A nanobody against a flagellar synthesis protein from Oxalobacteraceae

The helical site on this flagellar synthesis protein from Oxalobacteraceae poses a problem of mixed chemistry. A binder has to cover a patch of aliphatic and aromatic side chains while accommodating the acids, bases and small hydroxyl groups around it, some of them with opposite charges close together. Nothing here rests on a binding measurement, since structures and outcomes alike are computed.

Target sequence: MDSHEVLSLYESVADITRQMLDAARVGNWEQLAELESRCSTQVAMIKDGEPSAAMTGVVRERKVKIIRKILEDDRQIRDITEPWMARLTTIMNNASNDRNAAQTNPTS

Starting nanobody: QVQLVESGGALVQPGGSLRLSCAASGFTSPPIILRWYRQAPGKEREWVAGMFALDGYTSYEDSVKGRFTISRDDARNTVYLQMNSLKPEDTAVYYCNVLSRRDYWGQGTQVTVSS

Predicted structure:
């Protein structure tokens, strides 16, 4: 796989991540979960096809910019979803089990 | 079947160091983003560090930059957080978090920094 193909795959991950952020902003949790699955598929393709040799120059700079954008969008997705997951855990604990109200539950 | 199990939390004196581990199992898809969060008493859970799994690019919350390092061992399916120059304000439950097909969380490990 050449460097243009690799960059194209990274751009696709960035696009999917932005769509995930858009879904989170409007509360479309089903779309968010679907997009997470698509993102996983795309990352698996990169992992299988990307050579271990380092990219250099302009191509490397572009790859790093794409990754920074992915991580920035990911953090914003989490800032939106983490408070929702904490409330959902509380609701589920209250509804399903009165006898263990003191238990801390950090899972989403 | 996916599990993330944190370990290595302890009581340490200010200025000390700890390495937290997060053992991952049951994943059928490669991780996308690896993260550490922490929750101090009476506060909301906050992001501490992240890594893009494919190439290892890392980012950190400003208050831990230069003191904390996220890393991984792919052969052991383990994510680490090396914490140096620990301060009382680093006292928190630390959570491992991995995005793969879904967003997965560990149970947390307690870090306490006090004299």
């Amino acid at each position: 796989m050449d460097s243009h193909e690799v960059l194209s795959l990274y751009e696709s991950v960035a696009d999917i991540t932005r769509q995930m952020l858009d879904a989170a902003r409007v509360g479309n949790w089903e779309q968010l979960a679907e997009l997470e699955s698509r993102c996983s598929t795309q990352v698996a393709m990169i992992k299988d096809g990307e050579p271990s040799a380092a990219m250099t120059g302009v191509v490397r700079e572009r790859k790093v910019k794409i990754i920074r954008k992915i991580l920035e969008d990911d953090r914003q997705i989490r800032d939106i979803t983490e408070p929702w997951m904490a409330r959902l855990t509380t609701i589920m604990n209250n509804a399903s089990n009165d006898r263990n109200a003191a238990q801390t539950n950090p899972t989403s | 079947q996916v599990q993330l199990v944190e370990s290595g939390g302890a009581l340490v004196q200010p200025g000390g160091s700890l390495r937290l581990s997060c053992a991952a199992s049951g994943f059928t898809s490669p991780p996308i983003i690896l993260r550490w969060y922490r929750q101090a008493p009476g506060k909301e859970r906050e992001w501490v560090a992240g890594m893009f799994a494919l190439d290892g690019y890392t980012s950190y919350e400003d208050s831990v930059k230069g003191r904390f390092t996220i890393s991984r061992d792919d052969a052991r399916n383990t994510v680490y957080l090396q914490m140096n120059s620990l301060k009382p304000e680093d006292t928190a439950v630390y959570y491992c978090n991995v995005l793969s097909r879904r967003d997965y969380w560990g149970q947390g490990t307690q870090v306490t920094v006090s004299s």

Numbering runs sequentially along each chain and follows no antibody scheme. In the starting model, the nanobody's CDR2 lays F52, L54 and Y57 on the nonpolar patch around target V43, I67 and L71. CDR1 reaches from target S40 to D74, CDR3 lies near target E36 and R78, and the framework meets target R75, R78 and E82. Every substitution is in the nanobody, and each mutant is made from and compared with the parent, meaning the best design so far.

The first mutant is D55→S in CDR2, where the aspartate rests against target K63 and I67. It is predicted to bind far worse. The model cannot place it reliably, and the two original contacts do not explain so large a loss.

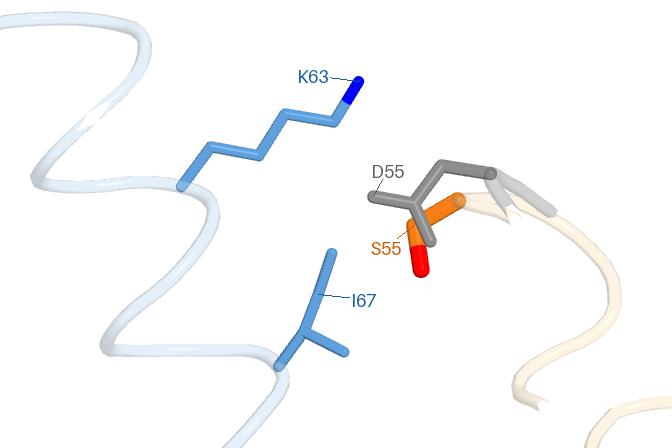
D55→S laid onto the parent's pose near target K63 and I67, with the old side chain gray, the new one orange and target residues blue. The close-ups each come from a single predicted structure, whose polar contacts are dashed; a bond that most other predictions lack is treated as absent in the text.

S100→T/R101→K alters two CDR3 residues that graze target E36 and S40, the arginine also brushing S37. The prediction is essentially unchanged, and the parent stays. The new side chains make the same glancing contacts, but the pose shifts. Nanobody D55 gains a salt bridge to target K63 while nanobody E61 loses one to target R75, and some packing goes too, so gains and losses may cancel.

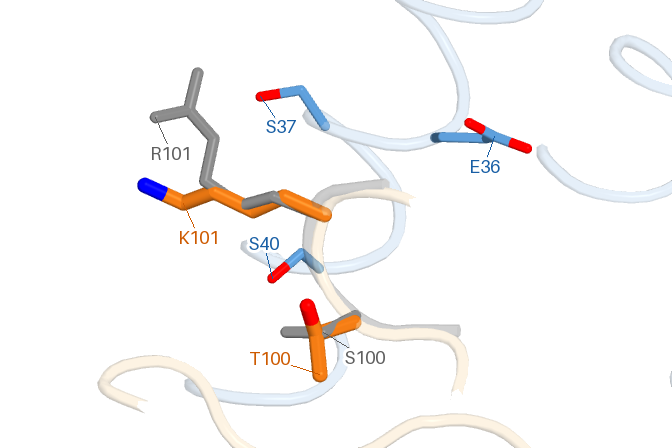
S100→T/R101→K beside target E36, S37 and S40.

D55→Y puts an aromatic ring where the aspartate meets target K63 and I67. This is predicted to impair binding severely. No dependable pose emerges, and bulk alone is an unlikely explanation, because the small serine also fares badly.

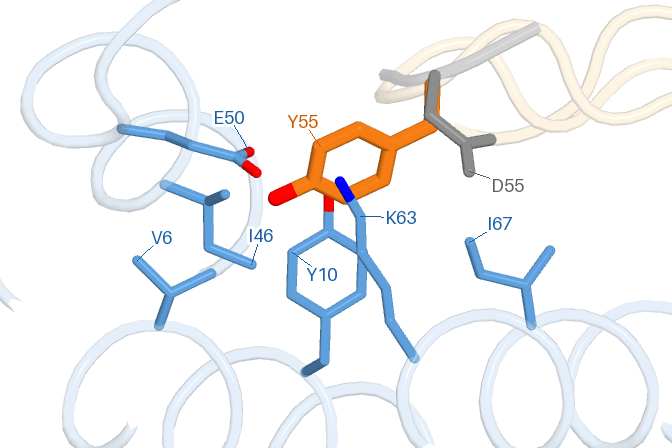
D55→Y laid onto the parent's pose among target V6, Y10, I46, E50, K63 and I67.

In P30→G/F52→Y, the CDR1 proline starts out against target A44 and K47, and the CDR2 phenylalanine among target Y10, I67, I70 and L71. The mutant comes out far behind in the prediction, with its placement uncertain. Glycine may loosen the loop, or the new hydroxyl may be costly to bury among nonpolar groups, but the two effects cannot be separated.

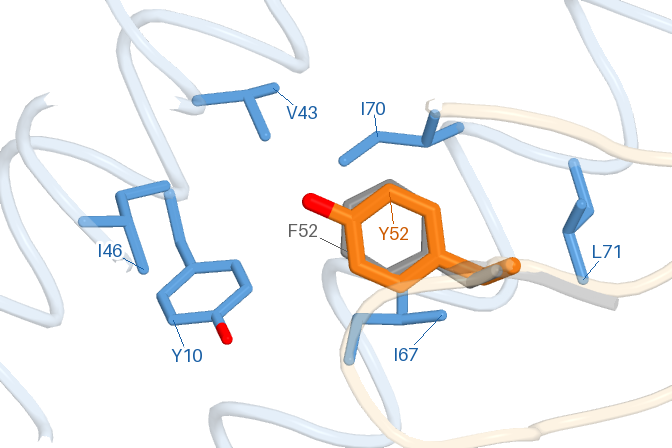
F52→Y among target Y10, V43, I46, I67, I70 and L71.

L99→Y replaces a CDR3 leucine that leans on target E36. Predicted binding diminishes sharply. There is no trustworthy pose to inspect, though the position may suit a modest aliphatic side chain better than a longer one with a polar tip.

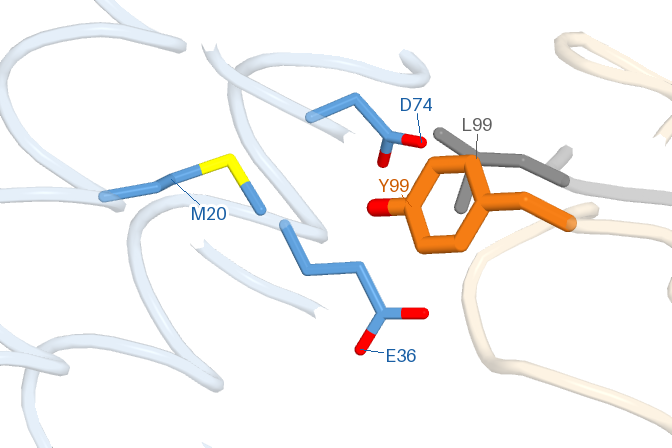
L99→Y with target M20, E36 and D74.

D55→Q/R101→L changes both the aspartate on target K63 and I67 and the arginine that skims target E36, S37 and S40. The pair is predicted to bind much worse, and the model settles on no clear arrangement. The earlier results at position 55 cast suspicion on the glutamine, although the leucine may contribute.

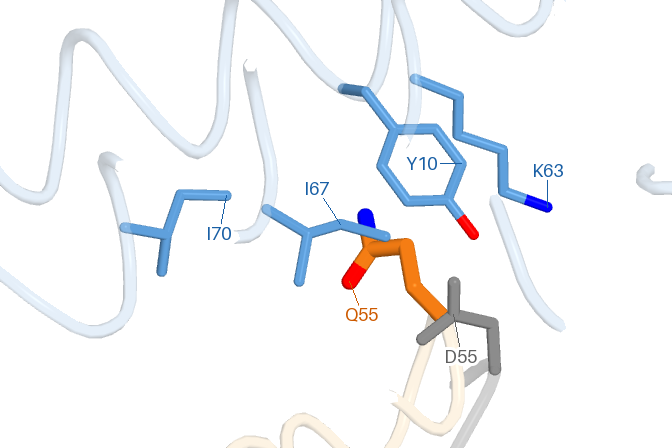
D55→Q laid onto the parent's pose near target Y10, K63, I67 and I70.

S100→R/D103→R brings two arginines into CDR3, where the serine lightly touches target E36 and S40 and the aspartate forms a salt bridge with target R78. It comes out behind in the prediction. Its contacts cannot be read with confidence, but a positive charge facing target R78 is a plausible cost.

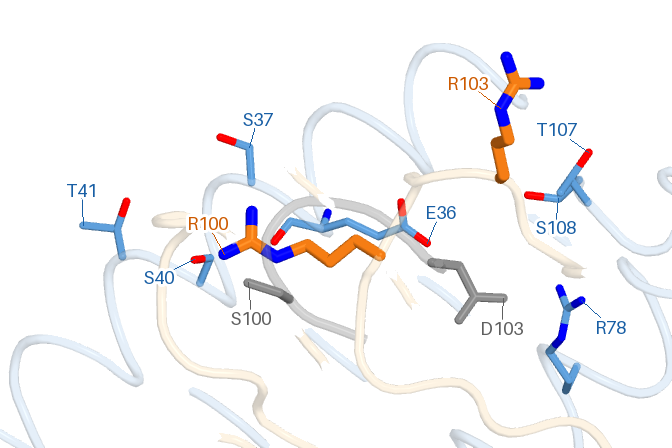
S100→R/D103→R laid onto the parent's pose, with target residues including E36, S37, S40, T41 and R78.

S59→T adds a methyl group to a CDR2 serine that just reaches target L71. It is predicted to improve binding, and this mutant becomes the parent. The threonine still only grazes the leucine, while nanobody D55 gains the salt bridge to target K63 and nanobody E61 loses its own to target R75. The branched side chain may steady the CDR2 strand, since the direct contact explains little.

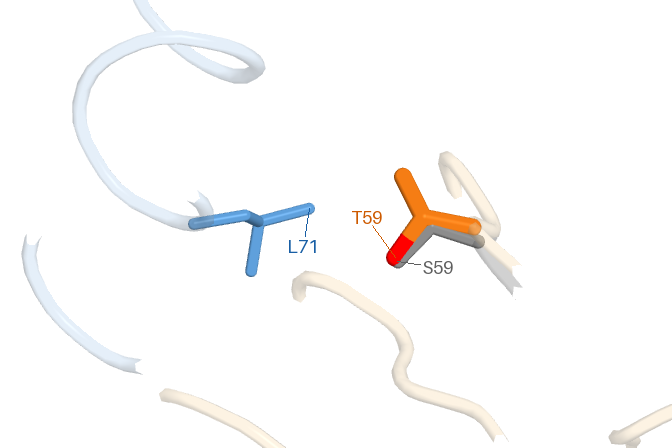
S59→T next to target L71.

I33→M/S100→V changes a CDR1 isoleucine seated on target L71 and D74, along with the serine at the edge of target E36 and S40. The prediction puts it far behind, without a credible pose. Flexible methionine may fit less well than compact isoleucine, but the valine could equally be responsible.

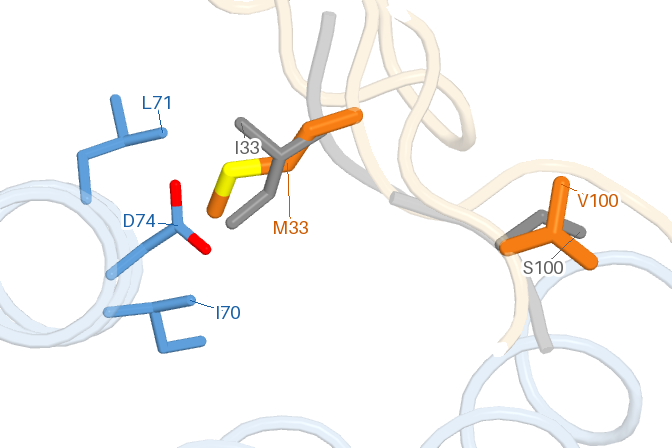
I33→M/S100→V with target I70, L71 and D74.

I32→V/Y57→I trims two side chains, the CDR1 isoleucine on target C39, S40 and V43 and the CDR2 tyrosine across target V64, I67, R68 and L71. The mutant is predicted to bind better, and both substitutions carry forward. V32 keeps the same partners, and I57 keeps all but L71. The backbone of nanobody T58 now hydrogen bonds to target R68, and nanobody D55 touches and hydrogen bonds to target Y10. A smaller residue at 57 may let CDR2 settle closer, though neither substitution is tested alone.

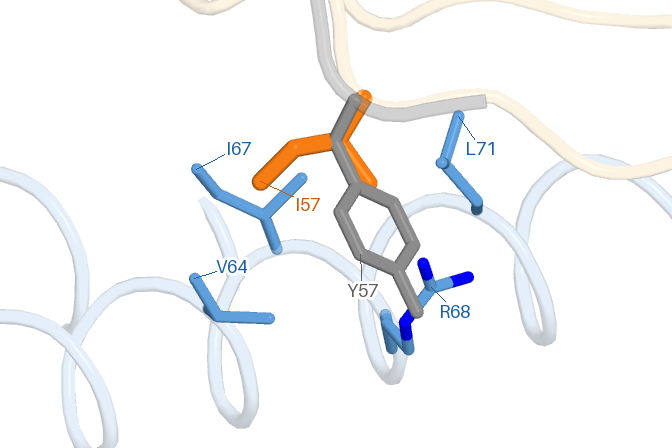
Y57→I against target V64, I67, R68 and L71.

Next is D103→N/Y104→F in CDR3. In this parent the aspartate pairs with target R78 but also lies near the like charge of target E36, and the tyrosine has no lasting target contact. The mutant comes out ahead in the prediction and becomes the parent. N103 gives up the salt bridge and hydrogen bonds to target E36, while F104 still makes no steady contact. Nanobody R101 gains backbone hydrogen bonds with target S37 and S40. A neutral amide probably suits a spot between opposite charges, although F104 may help by shaping the loop.

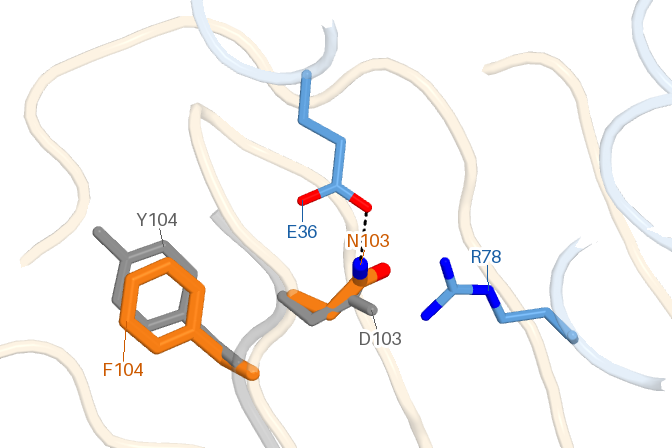
D103→N/Y104→F with target E36 and R78.

R35→E/R101→K replaces two arginines. In CDR1, R35 forms a salt bridge with target D74 and lies against the like-charged target R78, while R101 hydrogen bonds to target S37, S40 and T41. The change is predicted to diminish binding. E35 now faces the negative charge of target D74, and K101 keeps only the backbone bond to target S37. Either could account for the decline.

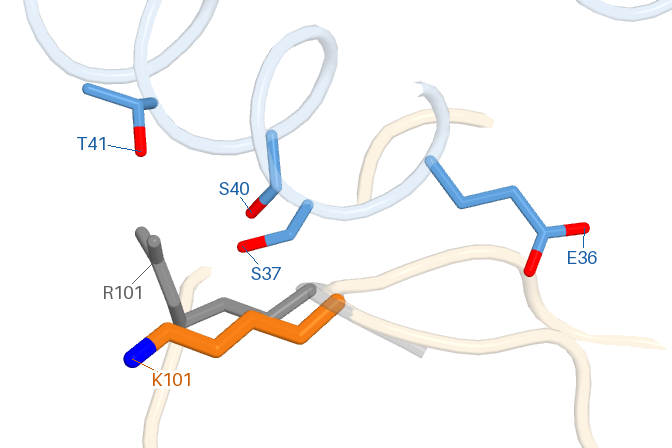
R101→K beside target E36, S37, S40 and T41.

R35→K/D55→G changes that same partner of target D74, together with the aspartate that now engages target Y10, K63 and I67. It comes out about level in the prediction and is not kept. K35 preserves the salt bridge, G55 makes no steady contact, and nanobody N103 gains a hydrogen bond to target R78. A positive charge at 35 may be sufficient. The tolerance of glycine is surprising after the earlier losses at 55, and could reflect its backbone freedom, the altered parent or compensation by the lysine.

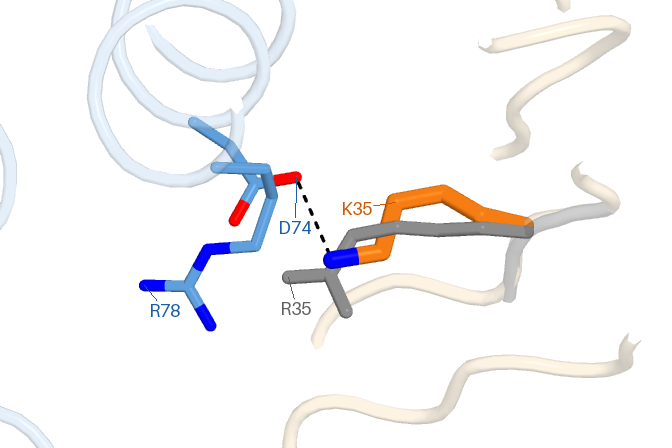
R35→K with target D74 and R78.

V32→I/I57→V restores isoleucine where the valine touches target S40 and V43, and shortens the residue on target V64, I67 and R68. It is predicted to impair binding greatly. Both positions keep their partners and I32 adds target C39, but nanobody R101 loses its backbone hydrogen bonds with target S37 and S40. The larger residue at 32 may displace CDR3, or valine at 57 may fill its patch too thinly.

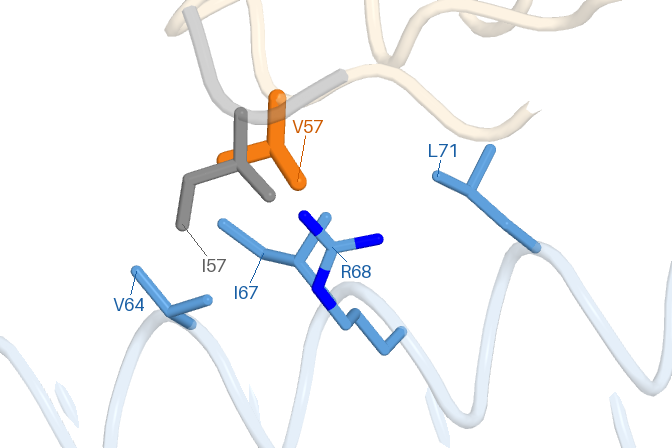
I57→V near target V64, I67, R68 and L71.

S100→P constrains CDR3 at a serine that now only brushes target S40. The mutant is predicted to bind worse. Proline sits more firmly on that residue and its loop neighbours gain contacts, but nanobody P30, E44 and L54 lose their hold on target K47, P83 and V43, respectively. The local gain seems to come at the expense of the wider fit.

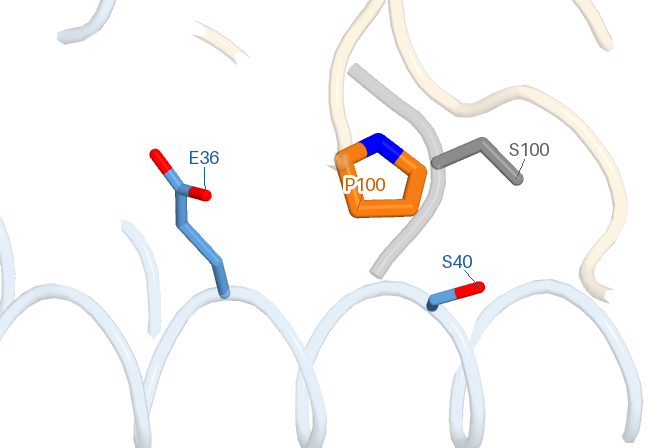
S100→P beside target E36 and S40.

L99→K puts a charge in place of the leucine resting on target E36. It falls behind in the prediction. The lysine forms a salt bridge with target D74, yet nanobody P30 leaves target A44 and K47, and nanobody V32 leaves target S40. A further partner for an acid already paired with nanobody R35 apparently does not repay the lost CDR1 packing.

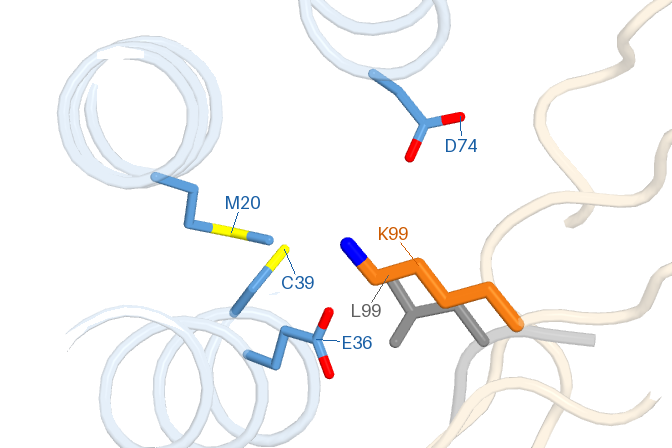
L99→K among target M20, E36, C39 and D74.

The best design overall carries I32→V/Y57→I/S59→T/D103→N/Y104→F. It is predicted to bind far better than the starting nanobody, and its interface is modelled with confidence.

Final sequence: QVQLVESGGALVQPGGSLRLSCAASGFTSPPVILRWYRQAPGKEREWVAGMFALDGITTYEDSVKGRFTISRDDARNTVYLQMNSLKPEDTAVYYCNVLSRRNFWGQGTQVTVSS

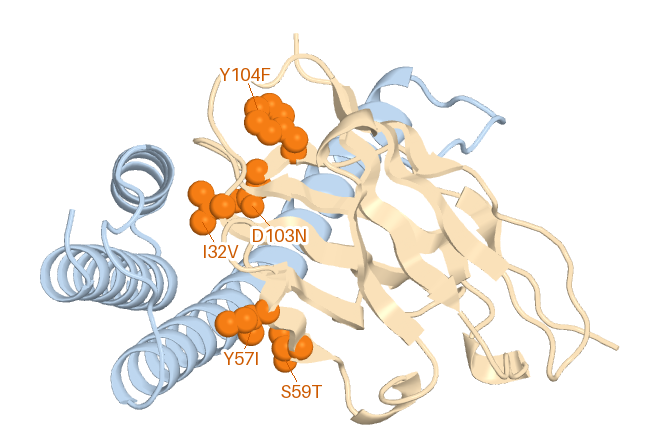
The whole final complex, with the target pale blue, the nanobody pale orange and side chains that differ from the start as orange spheres.

For this target, the predictions favor a binder with a closely fitted nonpolar core. Nanobody I33, F52, L54 and I57 cover the surface around target V43, I67 and L71, with T59 at its margin and P30 and V32 along the helix from target S40 to K47. Around that core, they favor a positive residue at 35 facing target D74, a neutral amide at 103 between target E36 and R78, and arginine at 101 bonding to target S37, S40 and T41. Aspartate at 55 suits target Y10 and K63, and the framework supplies contacts from target R75 to P83. Among the kept substitutions only S59→T is isolated, so the others are supported as pairs.

The predictions disfavor serine or tyrosine at 55, at least in the starting design, as well as tyrosine or lysine in place of L99 and proline at 100. Paired substitutions also suggest avoiding an acid at 35, arginine at 103 and disturbance of the final nonpolar core. A new local contact is not favored when it comes with looser packing across the rest of the site.